The target is single-stranded DNA-binding protein from an Erysipelotrichia bacterium.

Target sequence: MISDIVVTGTLGKKINSYLRELIIENFNNLTAKKENFIIPIADWFKNENGKFHNLKEGTFVFIRGRIESEAEIGLYVVAETLEIYSYGHVSSM

Starting antibody Fv, with VH and VL each numbered sequentially: VH: EVQLAESGGGLVQPGGSLRLSCAASGFTLSSYQMHWVRQVTGNGLEWVSTIRASGRTDYSDSVKGRFTVSRENAKNALFLQINGLRAGDTAVYYCARYRLLDPPALDLWGRGTLVTVSS VL: DIQMTQSPSSLSASLGDRVTITCRASQTIDDDLNWYQQKPGKAPKLLIYGASKLHIGVPSRFSGSGSGTDFTLTISSLQPEDFATYYCQQEYNPFLLTFGQGTRLEIK

Modelled complex:
Amino acid sequence: MISDIVVTGTLGKKINSYLRELIIENFNNLTAKKENFIIPIADWFKNENGKFHNLKEGTFVFIRGRIESEAEIGLYVVAETLEIYSYGHVSSM
Amino acid sequence: EVQLAESGGGLVQPGGSLRLSCAASGFTLSSYQMHWVRQVTGNGLEWVSTIRASGRTDYSDSVKGRFTVSRENAKNALFLQINGLRAGDTAVYYCARYRLLDPPALDLWGRGTLVTVSS
Amino acid sequence: DIQMTQSPSSLSASLGDRVTITCRASQTIDDDLNWYQQKPGKAPKLLIYGASKLHIGVPSRFSGSGSGTDFTLTISSLQPEDFATYYCQQEYNPFLLTFGQGTRLEIK
């Protein structure tokens, strides 16, 4: 199955060496209201030399990737690209 | 009660083939990432191949094109077809379970099966 | 490939000694390092994962430390059952594993 998704959110804690929490506000799902979700995000391929794992908790990011399932993890997002969405705007303050 | 047991090793001539088996008990093998790891007598451990729960496979460069990892869910078993055998393939072959979530490591190993390539 | 180099290759020690084994990666692997113990004729057993986390059932005299490229396994007070070979293993790429060459710990 092929998926192509985009999510934005705040990087949370590392779950282990492959997985991090992504905290998503305003997920456009069933409620149409502001809600915080925690979604596991994986970077199996160590894109950009492991940048995903090296960013600070609390960094706001833009992730493009795909949904996958592993029996141990359940549903999660595999990050294919990651950008710091608002990093430059905040740094001028 | 949670166990892995390898079999199918033996003596083979160079260029020969064997099919190694790994039977799992106490857990569903197809739900986990599995690895083959080998060890030459008196030497260190060498990773050989990976099969993910999804069925995707990876191989070390030293065996790529010659070895094929597979599983049969009905038998709860992992297999390694090893072809074109060379002297450097002589080793004890282990199957091992990898946990992706906790702990992210090889947490369960079989006893190993010996492959000897001689001429 | 990520190469793992252990030091020393072998070590002689007495009961009760504090023992230190090191592992160096050829590139940064963050804290993605595991330690295994192997006794003769047996399969390896997991000791430590994530560089410093003790696997369940492993005695507290074992500890691990390090991040980046340099890692250490320490046994604080050596017991008779600790004489074995120890391997480090990187998990920075969970689909392509690499082991150190091993460190053999012997009774002096």

All structures and binding outcomes here are computer predictions, not measurements.

The first variant carries VH L101->F in CDR-H3, and computed binding goes down. In the parent, meaning the best design so far, this leucine rests against target E72. The variant has no reliable predicted pose, so its contacts are unknown, but a rigid aromatic ring may fit poorly where the leucine sits.

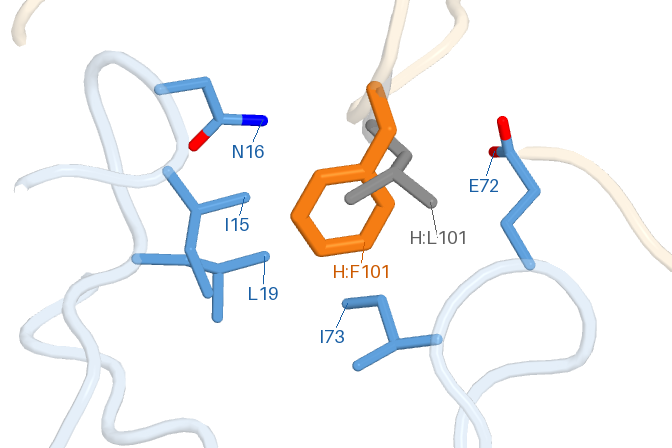
VH L101->F is overlaid on the parent's pose, with the old side chain in gray, the new one in orange, and target residues including N16, E72 and I73 in blue. In every panel, a dashed line is a polar contact in that particular model; the discussion ignores those that don't recur across predictions.

Pairing VH R99->Y in CDR-H3 with VL D32->Y in CDR-L1 reduces predicted binding. The parent's arginine forms a salt bridge with target E72, and its aspartate lies against target S17. Neither tyrosine can be placed with confidence. Losing the charge pair is a plausible cost, though either substitution could be responsible.

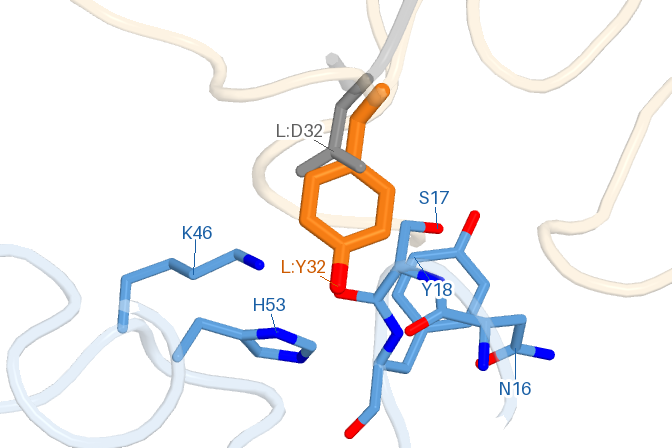
VL D32->Y is overlaid on the parent's pose near target S17, Y18 and K46.

With VH P104->I in CDR-H3, predicted binding is reduced. The proline sits against target Y18, and where the isoleucine would settle is uncertain. Proline restricts the backbone, so it may help shape the loop in this parent.

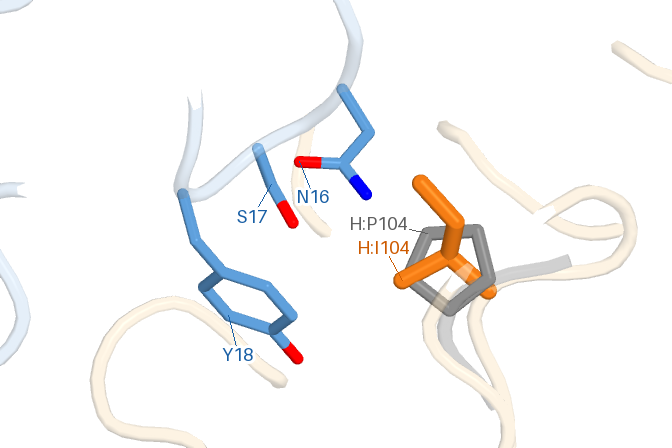
VH P104->I is superimposed on the parent's pose beside target N16, S17 and Y18.

Next come VH Y98->F in CDR-H3 and VL F95->Y in CDR-L3, and computed binding goes down. In the parent, VH Y98 touches and hydrogen bonds to target Y18, while VL F95 leans on target W44. The variant removes a hydroxyl from one ring and adds one to the other. With no trustworthy structure, this pair alone cannot show which change matters.

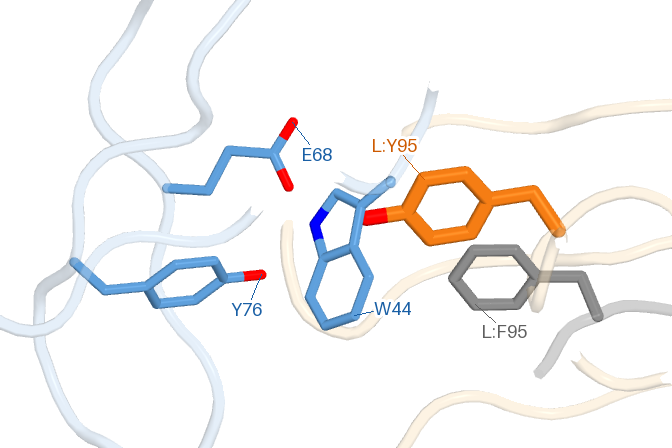
VL F95->Y is shown with target W44, E68 and Y76.

Changing neighbors in CDR-L3, VL P94->L and VL F95->I, reduces predicted binding. The proline nestles against target Y18 and W44, and the phenylalanine also meets W44. The new contacts are unresolved. Both replacements are hydrophobic, which suggests that this aromatic patch needs a particular side-chain or loop shape as well as a greasy surface.

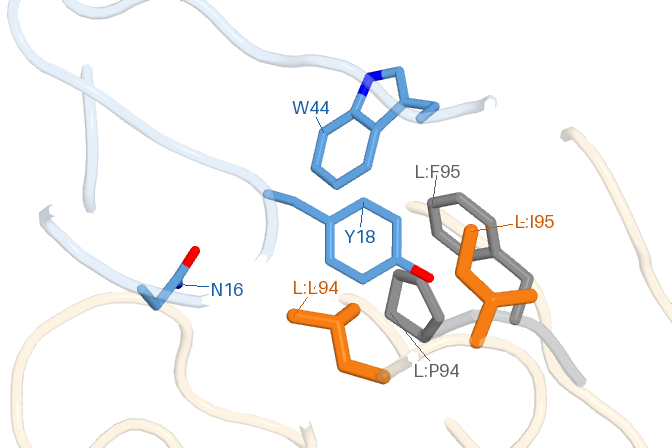
VL P94->L and VL F95->I appear beside target N16, Y18 and W44.

VL E91->N, also in CDR-L3, improves predicted binding and becomes the new parent. The glutamate hydrogen bonds to target S17 and Y18. The asparagine concentrates its hydrogen bonding on Y18, now involving the backbone too, while VH P104 loses its close contact with that residue. A shorter polar side chain may simply suit the distance to Y18 better.

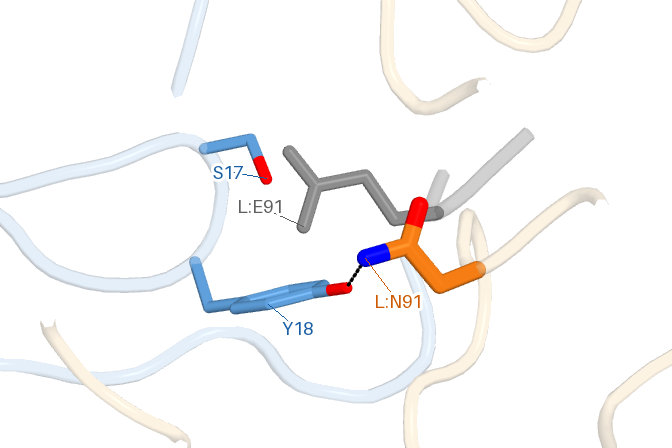
VL E91->N is shown with target S17 and Y18.

Combining VH L100->Y in CDR-H3 with VL N91->V sends computed binding sharply down. The parent's leucine lies against target W44 and E70 and makes backbone hydrogen bonds with target N16 and E72. No dependable pose emerges for the variant. Tyrosine may crowd the leucine's site, and valine's side chain cannot hydrogen bond to target Y18, but the effects cannot be separated.

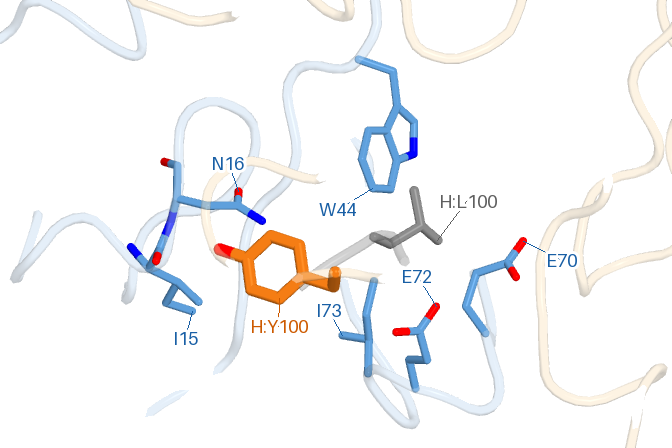
VH L100->Y is overlaid on the parent's pose among target N16, W44, E70 and E72.

Predicted binding is essentially unchanged by VH L101->R together with VL D31->S in CDR-L1, so the parent stays. Arginine keeps the leucine's backbone hydrogen bond to target N16 and its contact with E72, trading target I73 for I15. Its flexible stem can probably stand in for leucine. In VL, the aspartate only grazes target S17, and the serine makes no consistent contact.

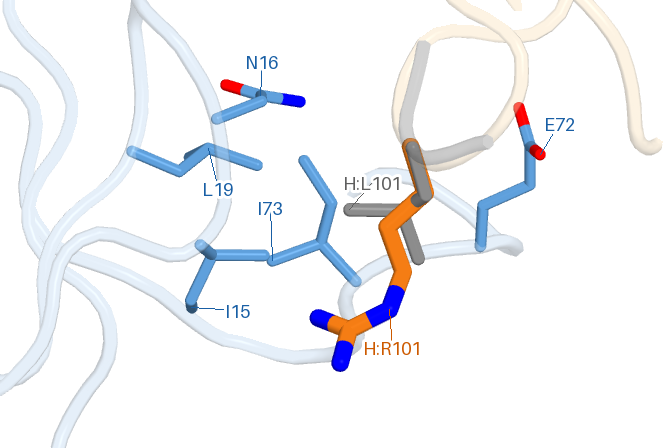
VH L101->R is shown among target I15, N16, E72 and I73.

A variant with VH S31->W in CDR-H1 and VL F95->W has reduced predicted binding. The serine only brushes target A71 and E72, whereas the phenylalanine fits against target W44 and F45 in this parent. Either tryptophan could be too bulky, but the modelled complex is too uncertain to say which.

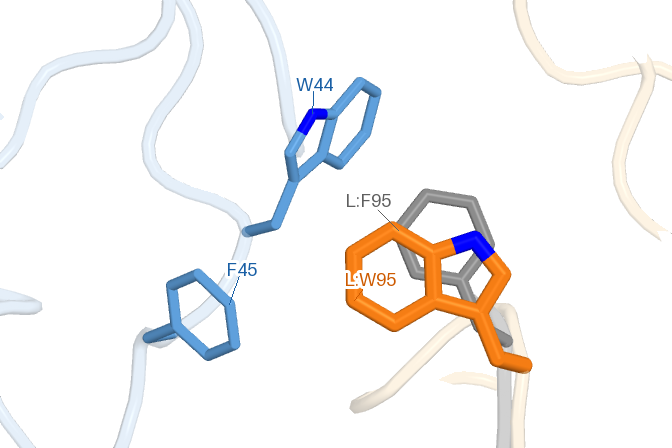
VL F95->W appears next to target W44 and F45.

VH R99->K with VL N91->D leaves computed binding about level, and neither is kept. Lysine only just reaches target E72, giving up the arginine's salt bridge. Aspartate reproduces the asparagine's hydrogen bonding to target Y18. Since a negative charge is tolerated here, the earlier gain from replacing glutamate probably owes more to length than to charge, although the paired changes could mask each other.

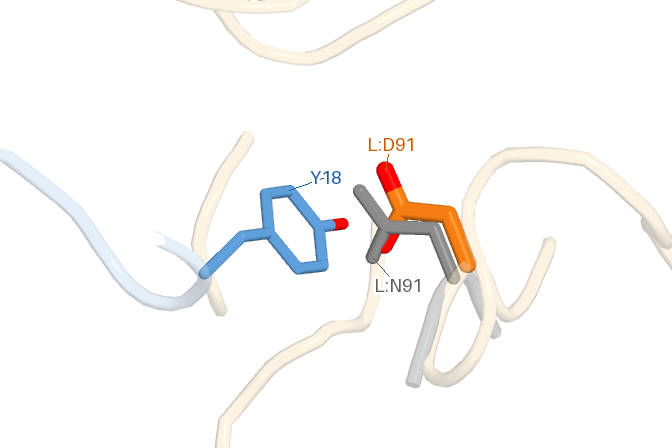
VL N91->D is shown with target Y18.

VH L101->F returns, now on the parent carrying VL N91, and predicted binding is greatly reduced. Here the leucine contacts target E72 and I73 and makes a backbone hydrogen bond to target N16. The phenylalanine variant again cannot be positioned reliably. Given that the long arginine is tolerated, ring width or stiffness seems a likelier problem than size alone.

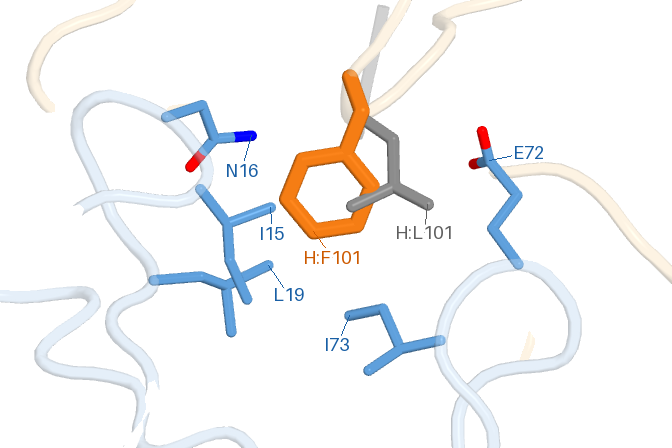
VH L101->F is laid over the parent's pose near target N16, E72 and I73.

On its own, VL F95->Y makes computed binding go down. The phenylalanine sits against target W44 and F45, and the tyrosine's contacts cannot be established. The only chemical difference is a hydroxyl, which may lack room or a hydrogen-bonding partner in this aromatic patch.

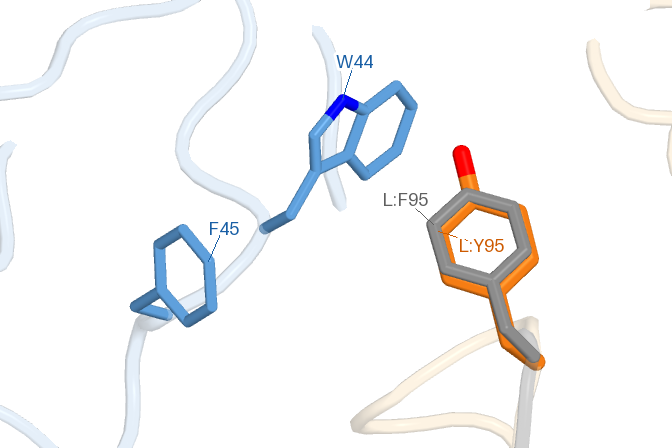
VL F95->Y is drawn beside target W44 and F45.

With VH S31->Q in CDR-H1 and VH D58->Y in CDR-H2, computed binding goes up, and both are carried forward. Glutamine settles against target A71, which serine only skims. Tyrosine lightly touches target F45, where aspartate has no lasting contact with the target.

The unchanged VH R52 also gains salt bridges to target E68 and E70 and a hydrogen bond to target Y76. Some of the benefit may therefore come from a shift in how VH sits, and neither substitution can take sole credit.

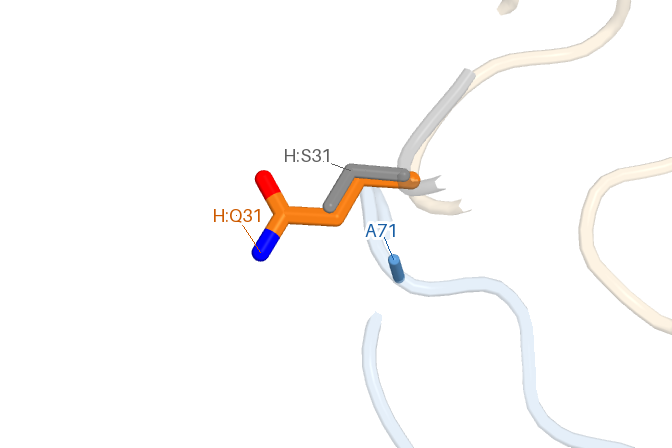
VH S31->Q is shown with target A71.

The next variant joins VH Q33->T in CDR-H1 to VH P104->I, and predicted binding is improved, making it the parent. Glutamine has no stable target contact, but threonine hydrogen bonds to target E70, with the backbone taking part. Isoleucine rests on target N16 and Y18, where proline by now only grazes Y18.

Nearby, VH Q31 gains a backbone-to-backbone hydrogen bond with target A71, and VH Y32 moves from target E72 to A71. There are apparent costs: VH R52 loses its salt bridge to target E70 and approaches the like-charged target R66, and VH Y98 loses its hydrogen bond to target Y18. Since VH P104->I alone is unfavorable in the starting design, either its effect depends on its surroundings or the threonine outweighs it.

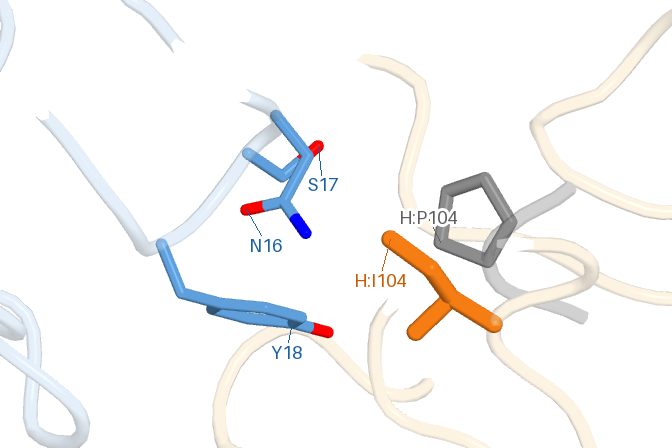
VH P104->I appears with target N16, S17 and Y18.

After VH L100->I, predicted binding is about the same, and the parent keeps its leucine. Isoleucine preserves the backbone hydrogen bond to target N16 and the contacts with W44 and E70, and it also reaches target I73. The site seems to accept either branched shape, with no evident reward for the added contact.

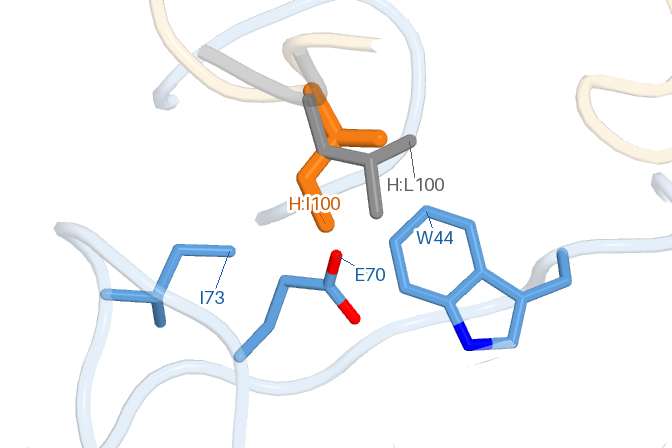
VH L100->I is shown among target W44, E70 and I73.

Introducing lysines through VH Y32->K in CDR-H1 and VL N93->K in CDR-L3 reduces predicted binding. The tyrosine's packing against target A71 gives way to a faint touch on E72, and the asparagine's packing against target F45 to glancing contact with W44 and F45.

VH Q31 and T33 also lose their hydrogen bonds to target A71 and E70. VH R52 regains its salt bridge to target E70 and VH L100 its backbone hydrogen bond to target E72, apparently without making up the difference. A loosened CDR-H1 is a reasonable explanation, though neither lysine is tested alone.

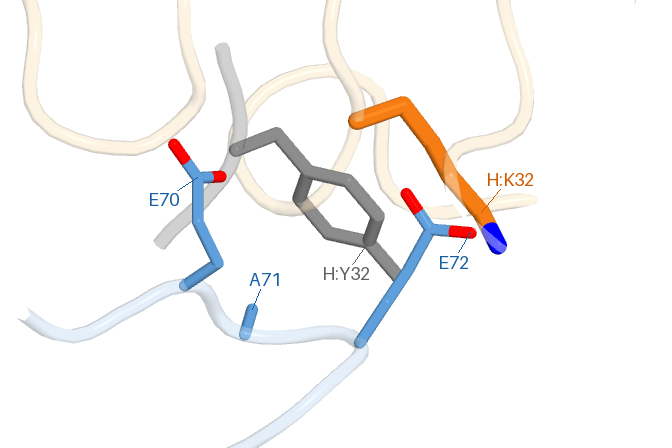
VH Y32->K is drawn with target E70, A71 and E72.

VH P103->A in CDR-H3 brings computed binding down steeply. The proline has no persistent contact with the target and the variant yields no credible pose, so contacts do not explain the result. The proline may hold the loop in a shape that presents its neighbors to the target.

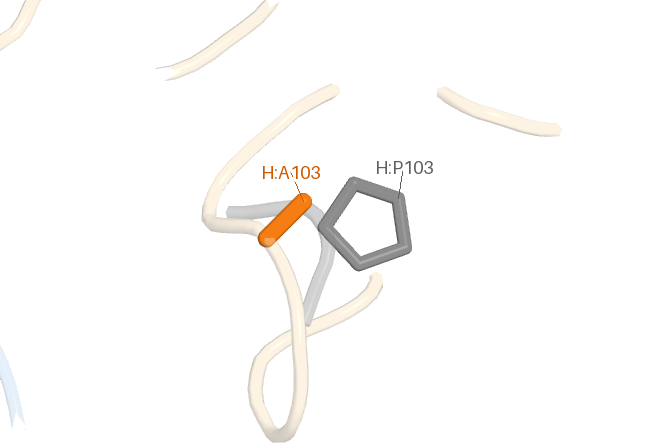
VH P103->A is overlaid on the parent's pose, with no target residue near enough to draw.

Tried alone, VH Y98->F improves predicted binding and is kept. In this parent the tyrosine only brushes target Y18, and phenylalanine makes no regular target contact, while VL N91 regains a hydrogen bond to Y18. Removing a hydroxyl that has lost its partner may let nearby residues settle. The earlier variant containing this substitution differs in that the hydroxyl still had a bond to lose, and it also carried VL F95->Y, which is unfavorable by itself.

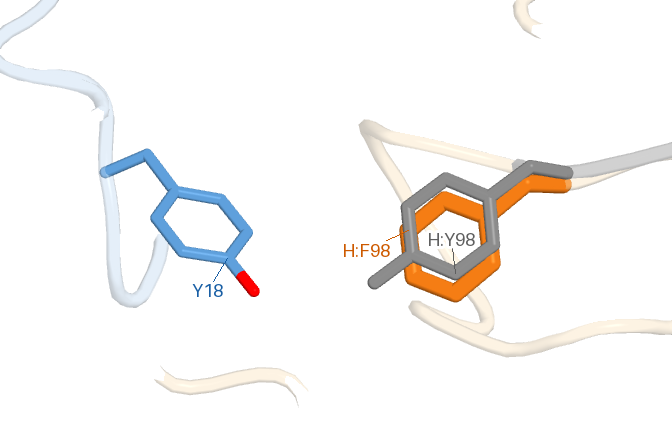
VH Y98->F is shown beside target Y18.

That variant is the best design overall: VH: EVQLAESGGGLVQPGGSLRLSCAASGFTLSQYTMHWVRQVTGNGLEWVSTIRASGRTYYSDSVKGRFTVSRENAKNALFLQINGLRAGDTAVYYCARFRLLDPIALDLWGRGTLVTVSS VL: DIQMTQSPSSLSASLGDRVTITCRASQTIDDDLNWYQQKPGKAPKLLIYGASKLHIGVPSRFSGSGSGTDFTLTISSLQPEDFATYYCQQNYNPFLLTFGQGTRLEIK

It carries VH S31->Q, Q33->T, D58->Y, Y98->F and P104->I, plus VL E91->N. Its predicted binding is greatly improved over the start, and the modelled interface is moderately confident.

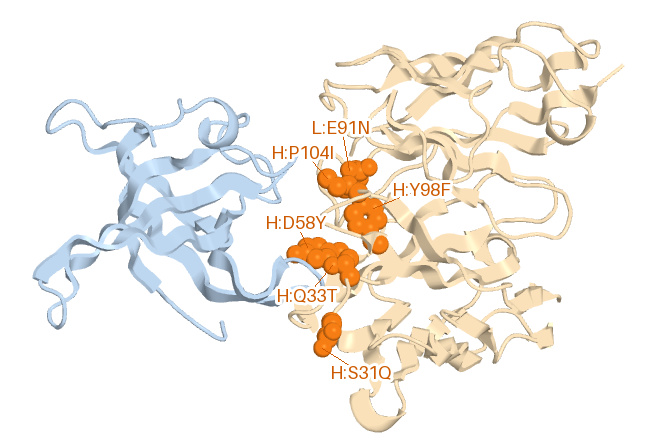
The final complex shows the target in pale blue and the binder in pale orange, with side chains that differ from the start as orange spheres.

Against this target, the predictions favor a close nonpolar fit around its aromatic Y18, W44 and F45. VL P94 and F95 supply much of it, along with leucine or isoleucine at VH 100. Phenylalanine is the preferred residue at VL 95: tyrosine lowers computed binding, as do pairs containing isoleucine or tryptophan. Beside target Y18, the preference is for a short hydrogen-bonding side chain at VL 91, asparagine or perhaps aspartate. In the final setting, this goes with phenylalanine at VH 98 and isoleucine at VH 104.

Along the target's acidic stretch from E68 to E72, the favored design uses polar partners. VH Q31 and T33 hydrogen bond to target A71 and E70, with VH Y32 packed against A71. VH R52 and R56 form salt bridges with target E68, and VH R99 with target E72, although a variant with lysine at VH 99 holds level without that bridge. Elsewhere, VL D30 and D32 pair with target K46.

CDR-H3 also makes backbone hydrogen bonds to target N16 from VH 100 and 101, and the latter accepts leucine or a flexible arginine. The predictions argue against phenylalanine at VH 101, against lysines at VH 32 and VL 93 together, and strongly against combining tyrosine at VH 100 with valine at VL 91. They also favor keeping VH P103, which appears to matter even without a steady contact of its own.